Biochemist: The target is the SLAP domain-containing protein from Facklamia.

Target sequence: MALQLVSKRLNIKEPNDPAASFVIERLLVPDAIEQISFAFIPYQEAYVIDSFIVYDSNYNVRVDIQNICGSRKIILSRDKLASSTGTRVGPIPAGEWIVVFKLALPKPNWEWLIEYEVQAQPLITSQMSQ

Starting minibinder: MSDEFIKAIKKVIKRIVKMLRKMKKKKKKTKKIDGYIYYYFPVSLKIGGKEIPFNIIIVEDKEN

Predicted starting complex, target first:
């Protein structure tokens, strides 16, 4: 059974200054997780996430993917066969994880809309009592 | 993305997370859009002997 950790629609306007922008969110991950999936749902055409980076609760990089366009689902699992390209397979520690979006090259008055969901699959190793 | 840049970003993220924990009751530069709170942090990184400015935008739910 999947746990929904995030379901959001963010509306971010690029600053007028030509400096790059990184959007950071904190993500609370519970204990006993088998995998985490990140799904991006394009709300407008030509959405580009220049970089998508996820740090686990020990600040290890677990996801590092460039140039996400359109709908995309990224699976980070303890199982290598279930894990998407651009992820680092391994244990899923509980705690505060950090999600980072690097926005595409901005224009003045550019409005960046992202709709995304984060789901966690629990470890289902012993459910005989249920 | 280069290893040096990734290491620098990781350090900046760690500092900002620590600052946010200390500043739960203190106000920072913010914007409110669509029920979320956006914290803006202008930051500079020294890469190759030059300082490169960028923004870090932290998003939190309105009730946290």
């Amino acid at each position: 059974m999947a746990l929904q950790l995030v379901s959001k629609r963010l509306n971010i306007k690029e600053p007028n200054d030509p400096a790059a922008s990184f959007v950071i969110e904190r993500l609370l991950v519970p204990d006993a997780i088998e995998q985490i999936s990140f799904a991006f749902i394009p709300y407008q055409e030509a959405y580009v996430i220049d970089s998508f980076i996820v740090y686990d609760s020990n600040y290890n990089v677990r996801v590092d993917i460039q140039n996400i366009c359109g709908s995309r689902k990224i699976i980070l699992s303890r199982d290598k066969l279930a894990s998407s390209t651009g992820t680092r397979v391994g244990p899923i520690p509980a705690g505060e994880w950090i999600v980072v979006f690097k926005l595409a090259l901005p224009k003045p008055n550019w409005e960046w809309l992202i709709e995304y969901e984060v789901q966690a699959q629990p470890l289902i190793t012993s459910q005989m009592s249920q | 993305m280069s290893d040096e840049f990734i290491k620098a970003i990781k350090k900046v993220i760690k500092r900002i997370v620590k600052m946010l924990r200390k500043m739960k009751k203190k106000k920072k530069k913010t914007k409110k859009i669509d029920g979320y709170i956006y914290y803006y942090f202008p930051v500079s990184l020294k890469i190759g002997g030059k300082e490169i400015p960028f923004n870090i935008i932290i998003v939190e739910d309105k009730e946290n």

Structural biologist: Every structure and outcome here is a computed prediction, not a measurement.

Biochemist: Should I expect Y36Q, in the binder's first strand, to leave binding intact or change it?

Structural biologist: Leave it about intact, by prediction. A smaller amide replaces an aromatic ring, but neither version has a reliable pose from which to read contacts. The starting design remains the parent sequence, the best so far, on which each new design is built.

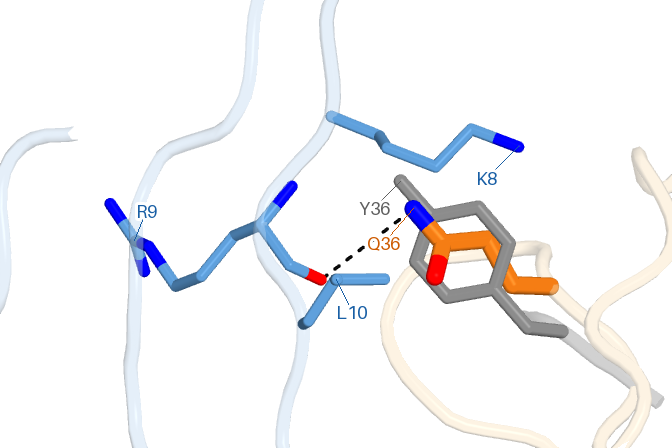
Y36Q near target Lys8, Arg9 and Leu10, with the old side chain gray, the new one orange and target residues blue. Throughout, dashed lines are the polar contacts of just the one model drawn; the discussion ignores those that don't recur across predictions.

Biochemist: Would a design with I6K and I13V in the helix and N55P in the second strand be preferred over the parent sequence?

Structural biologist: No, the parent is predicted to bind better, so it stays. Neither docks convincingly. Proline lacks the backbone NH used in strand pairing, which might matter, but these changes can't be separated.

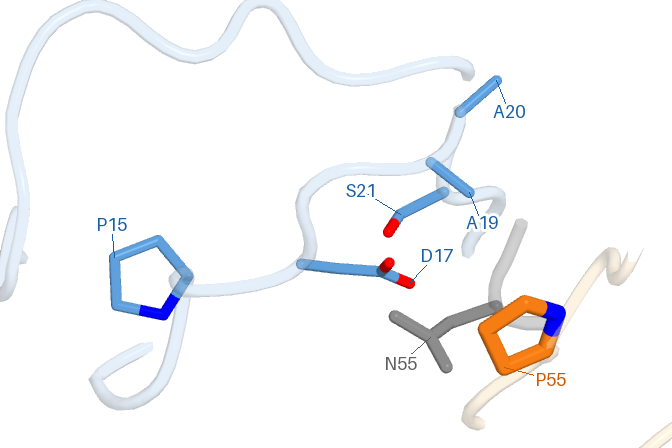
N55P with target Pro15, Asp17, Ala19, Ala20 and Ser21.

Biochemist: Any binding penalty from the loop changes M1A and I33V, together with N55Q?

Structural biologist: None is predicted, and no bonus either. Two hydrophobic side chains shrink and an amide lengthens, but the placement is still uncertain. The parent stays.

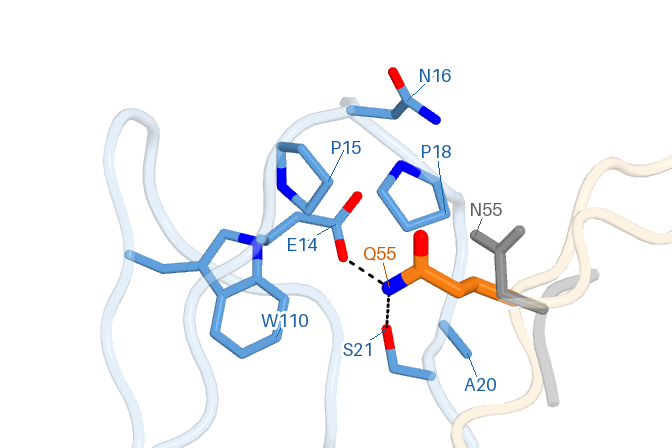
N55Q with target residues including Glu14, Pro15, Asn16 and Ser21.

Biochemist: Suppose Y38R goes into the first strand. What happens to binding?

Structural biologist: Probably little, the model says. Trading a ring for a flexible positive side chain leaves the pose unresolved, and the change is dropped.

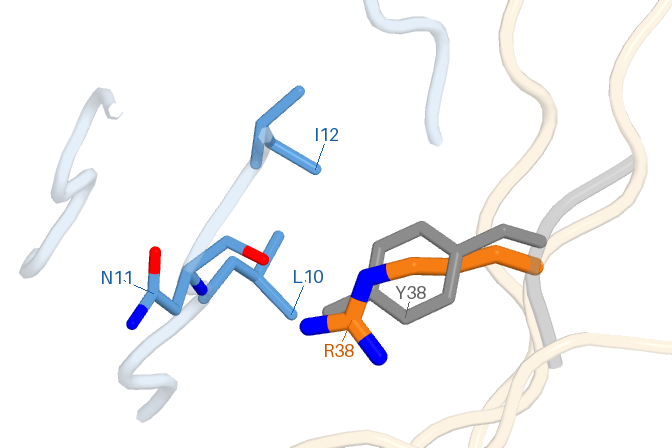
Y38R with target Leu10, Asn11 and Ile12.

Biochemist: Should I expect K14Y, in the helix, to alter binding?

Structural biologist: It is predicted to stay about the same. This swap goes from charged to aromatic, again without a dependable pose, so the binder keeps Lys14.

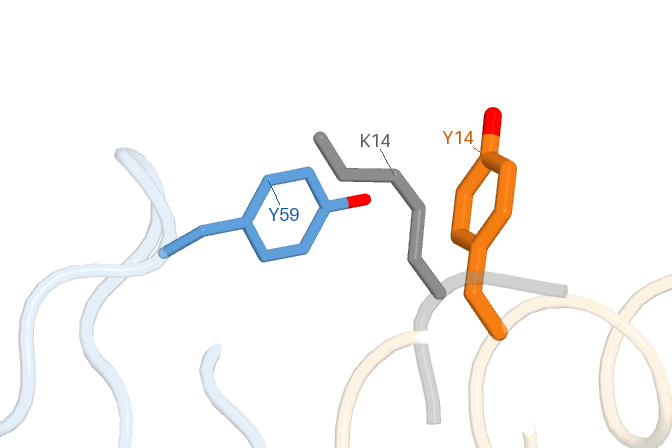
K14Y with target Tyr59.

Biochemist: Would F54A with I58P, both in the second strand, be preferred over the parent?

Structural biologist: No, the parent has the better predicted binding and is kept. Removing a large hydrophobic group or putting proline into a strand could each hurt, but there are no trustworthy contacts to settle it.

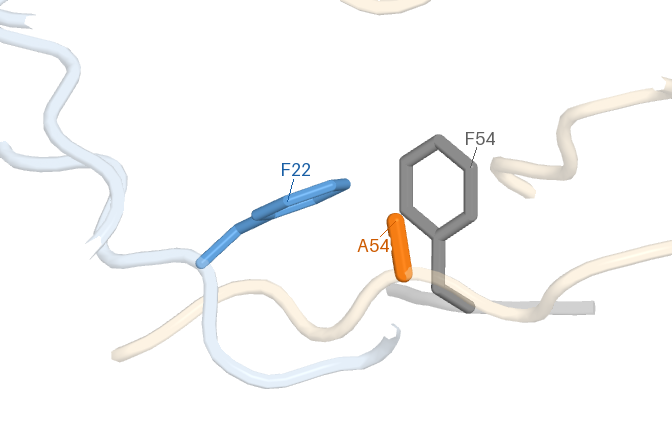
F54A with target Phe22, the old binder laid onto the new pose.

Biochemist: Any penalty from K10Y and V17L in the helix?

Structural biologist: None; it's a predicted bonus, and a well-defined pose appears. Binder Tyr10 rests against target Tyr55, Tyr59 and Ile98, while binder Leu17 meets target Arg26 and Ile98. The added nonpolar surface plausibly anchors the helix on this largely aromatic and aliphatic patch, though neither change can take sole credit. Both enter the parent sequence.

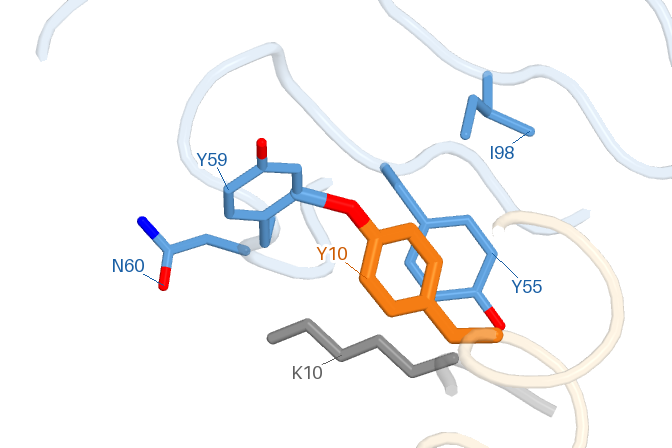
K10Y with target Tyr55, Tyr59, Asn60 and Ile98.

Biochemist: Suppose Y40F is introduced into the first strand. What then?

Structural biologist: Probably little change in predicted binding. Binder Tyr40 hydrogen-bonds to the backbone of target Lys13 and lies against target Pro15. Phenylalanine, lacking the hydroxyl, holds no lasting contact. That suggests these interactions contribute little, but with nothing gained, Tyr40 stays.

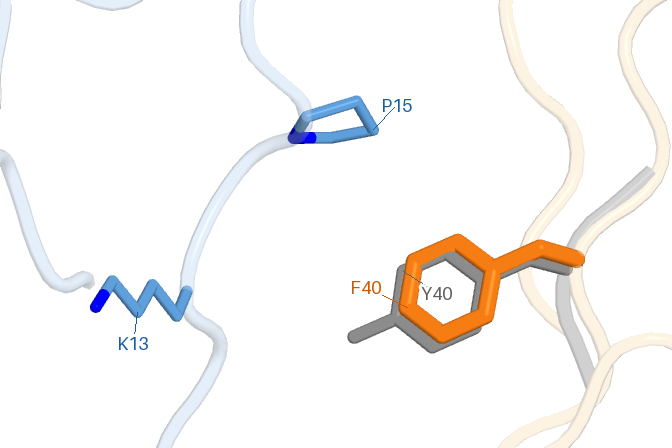
Y40F with target Lys13 and Pro15.

Biochemist: Should I expect K14R to leave binding intact or change it?

Structural biologist: Leave it intact, as modelled. Binder Lys14 already leans on target Tyr59, and arginine keeps that contact while adding a hydrogen bond to it. The extra bond brings no clear benefit, perhaps because water competes for it, and the parent stands.

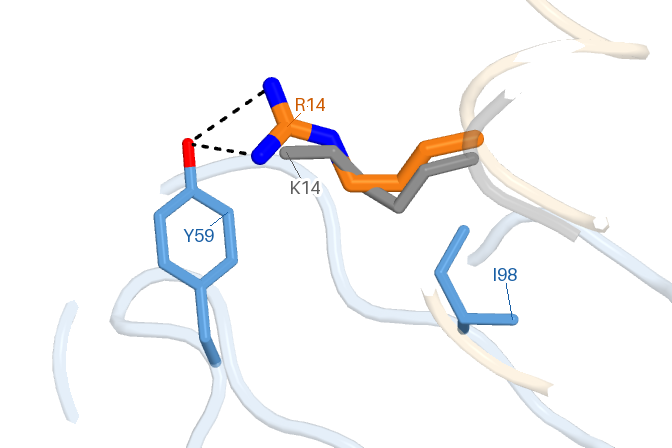
K14R with target Tyr59 and Ile98.

Biochemist: Would M1L, at the binder's N-terminus, be preferred for engaging the target?

Structural biologist: No; neither version is predicted to bind better. Methionine and leucine both touch target Ile53, so either hydrophobic side chain seems to serve. Met1 is retained.

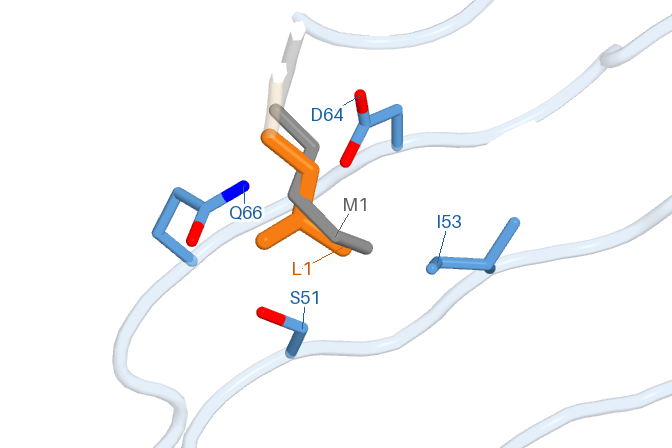
M1L with target Ser51, Ile53, Asp64 and Gln66.

Biochemist: Any binding penalty from F54M in the second strand?

Structural biologist: None; the prediction improves, and this becomes the parent. Both side chains sit against target Phe22. Elsewhere, binder Ile33 picks up target Asn11, and binder Lys14 lets go of target Tyr59. Flexible methionine may fit around the target's ring more easily than a second rigid ring does, although the contacts alone don't show that.

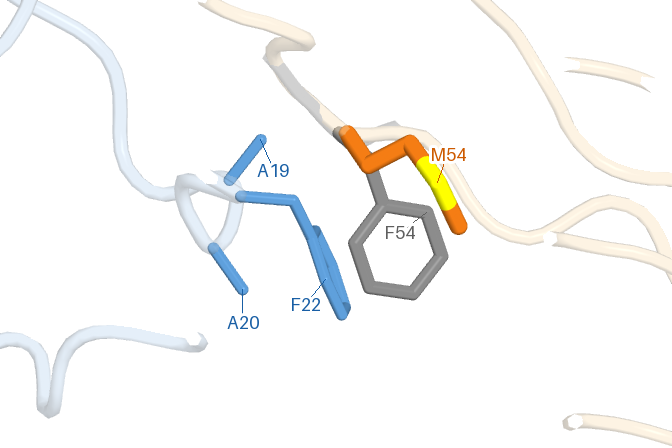
F54M with target Ala19, Ala20 and Phe22.

Biochemist: Suppose the helix takes I9L. What happens to binding?

Structural biologist: It would likely improve, by prediction, so Leu9 is carried forward. Both isomers contact target Phe22, so no new partner explains the gain. Leucine branches farther from the backbone and generally suits helices better, which might help the fit or steady the helix.

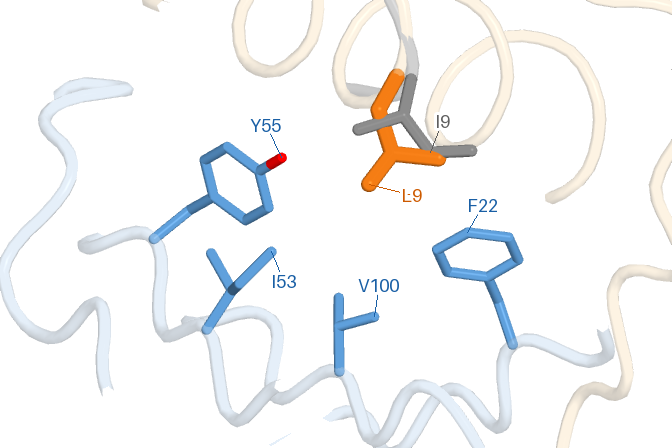
I9L with target Phe22, Ile53, Tyr55 and Val100.

Biochemist: Should I expect the reversal M54F to change binding now?

Structural biologist: Yes, for the worse in the model. The ring still meets target Phe22, but binder Ile56 loses that residue and binder Ile6 loses target Val61. Binder Met1 gains target Phe22, and binder Arg21 forms a salt bridge with target Glu96, apparently without compensating. This fits the idea that the ring disturbs neighboring packing. Met54 stays.

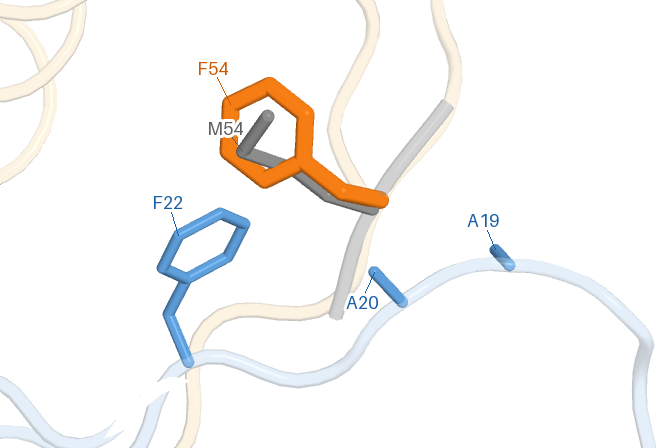
M54F with target Ala19, Ala20 and Phe22.

Biochemist: Would M54F combined with N55K and I58V be preferred over the parent?

Structural biologist: No, the parent is expected to bind better and is kept. Binder Lys55 preserves the backbone pairing with target Ala20 and Phe22. It trades asparagine's contact with target Pro15 and hydrogen bond to target Asp17 for salt bridges to target Glu14 and Asp17, plus further hydrogen bonds. Binder Phe54 and Val58 still touch target Phe22 and Ile24, respectively.

However, binder Ile6, Tyr38 and Tyr40 lose their respective holds on target Val61, Asn11 and Lys13. Since M54F alone is unfavorable, I can't blame the other changes, only say that they don't rescue it.

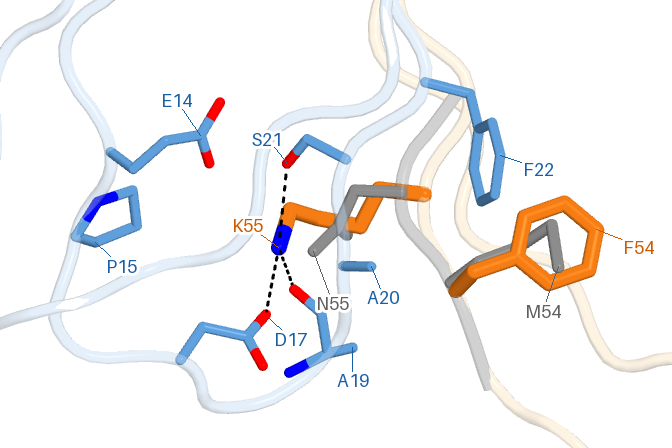
N55K and M54F with target residues including Glu14, Asp17, Ser21 and Phe22.

Biochemist: Any penalty from F5R in the helix with P53I in the second strand?

Structural biologist: Yes, a large predicted penalty, and both are discarded. Binder Phe5 lies against target Phe22, whereas arginine finds no stable partner. Binder Pro53 only grazes target Ala19 and Ala20, while isoleucine makes a backbone hydrogen bond with Ala19. Binder Met1 also loses target Ile53 and Lys102, and binder Tyr38 loses target Asn11. Putting a charge into the hydrophobic cluster around target Phe22 is a plausible cause, but it isn't isolated.

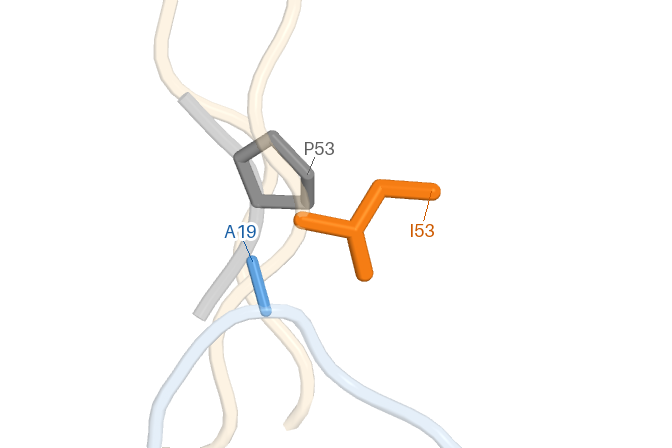
P53I with target Ala19.

Biochemist: Suppose I6K and R21D go into the helix, with D34G in a loop. What happens?

Structural biologist: Binding would likely improve, as computed, and all three are kept. Like isoleucine, binder Lys6 touches target Val61 and makes a hydrogen bond involving backbone with target Tyr55. It gives up packing against that tyrosine, but reaches target Ile53 and forms a salt bridge with target Asp64. Lysine's hydrocarbon stem and charged tip seem suited to this mixed surface.

Binder Arg21 has no persistent partner, whereas Asp21 pairs with target Arg26. Binder Asp34 merely brushes target Asn11, and glycine makes no steady contact. Binder Met1 also gains target Phe22, and binder Leu17 adds a backbone hydrogen bond with target Arg26. The salt bridges may explain the gain, but the credit belongs to the set; I6K also appears in an earlier design that fares worse.

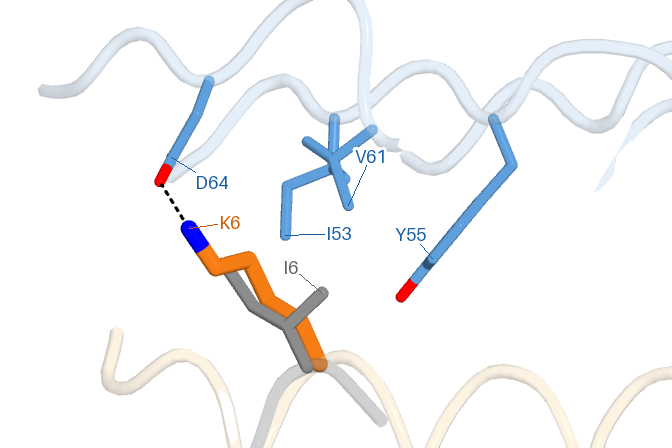
I6K with target Ile53, Tyr55, Val61 and Asp64.

Biochemist: Which design is best overall?

Structural biologist: That last one, carrying I6K, I9L, K10Y, V17L, R21D, D34G and F54M. Its modelled interface is confident, and its predicted binding is far better than the start's.

Final sequence: MSDEFKKALYKVIKRILKMLDKMKKKKKKTKKIGGYIYYYFPVSLKIGGKEIPMNIIIVEDKEN

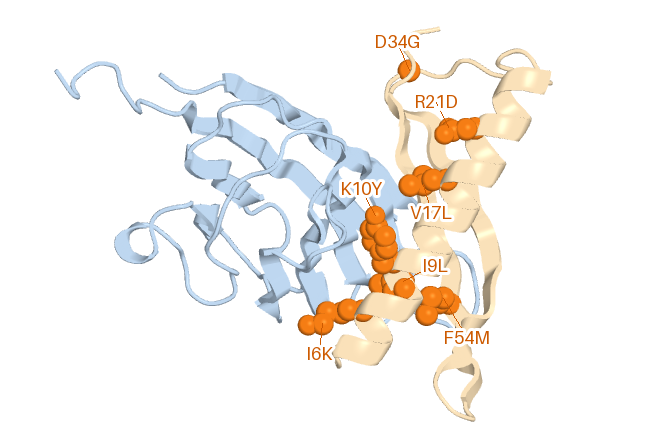
The final complex, with the target pale blue, the binder pale orange and side chains that differ from the start as orange spheres.

Biochemist: So what does this target want from a binder?

Structural biologist: The predictions favor a hydrophobic cluster around target Phe22, supplied by binder Met1, Phe5, Leu9, Met54 and Ile56. Shape appears to matter, with leucine preferred to isoleucine at binder position 9 and methionine to phenylalanine at 54. Along the helix, they favor aromatic Tyr10 against target Tyr55 and Tyr59, with aliphatic Ile13 and Leu17 covering target Ile24, Ile98 and the stem of Arg26.

Binder Asn55, Ile57 and Val59 pair their backbones with target Ala20, Phe22 and Ile24, so this stretch should stay able to form a strand. Binder Tyr36, Tyr38 and Tyr40 lie along the target from Lys8 to Pro15, though the hydroxyl of Tyr40 seems dispensable. Complementary charges complete the modelled interface: binder Lys6, Lys14, Asp21 and Asp61 meet target Asp64, Glu96, Arg26 and Lys8, respectively.

The predictions argue against restoring phenylalanine at binder position 54 and, less firmly because those changes come in groups, against a charge at position 5 or proline at 55 or 58. Nor do they reliably reward extra hydrogen bonds or salt bridges when hydrophobic packing is lost elsewhere.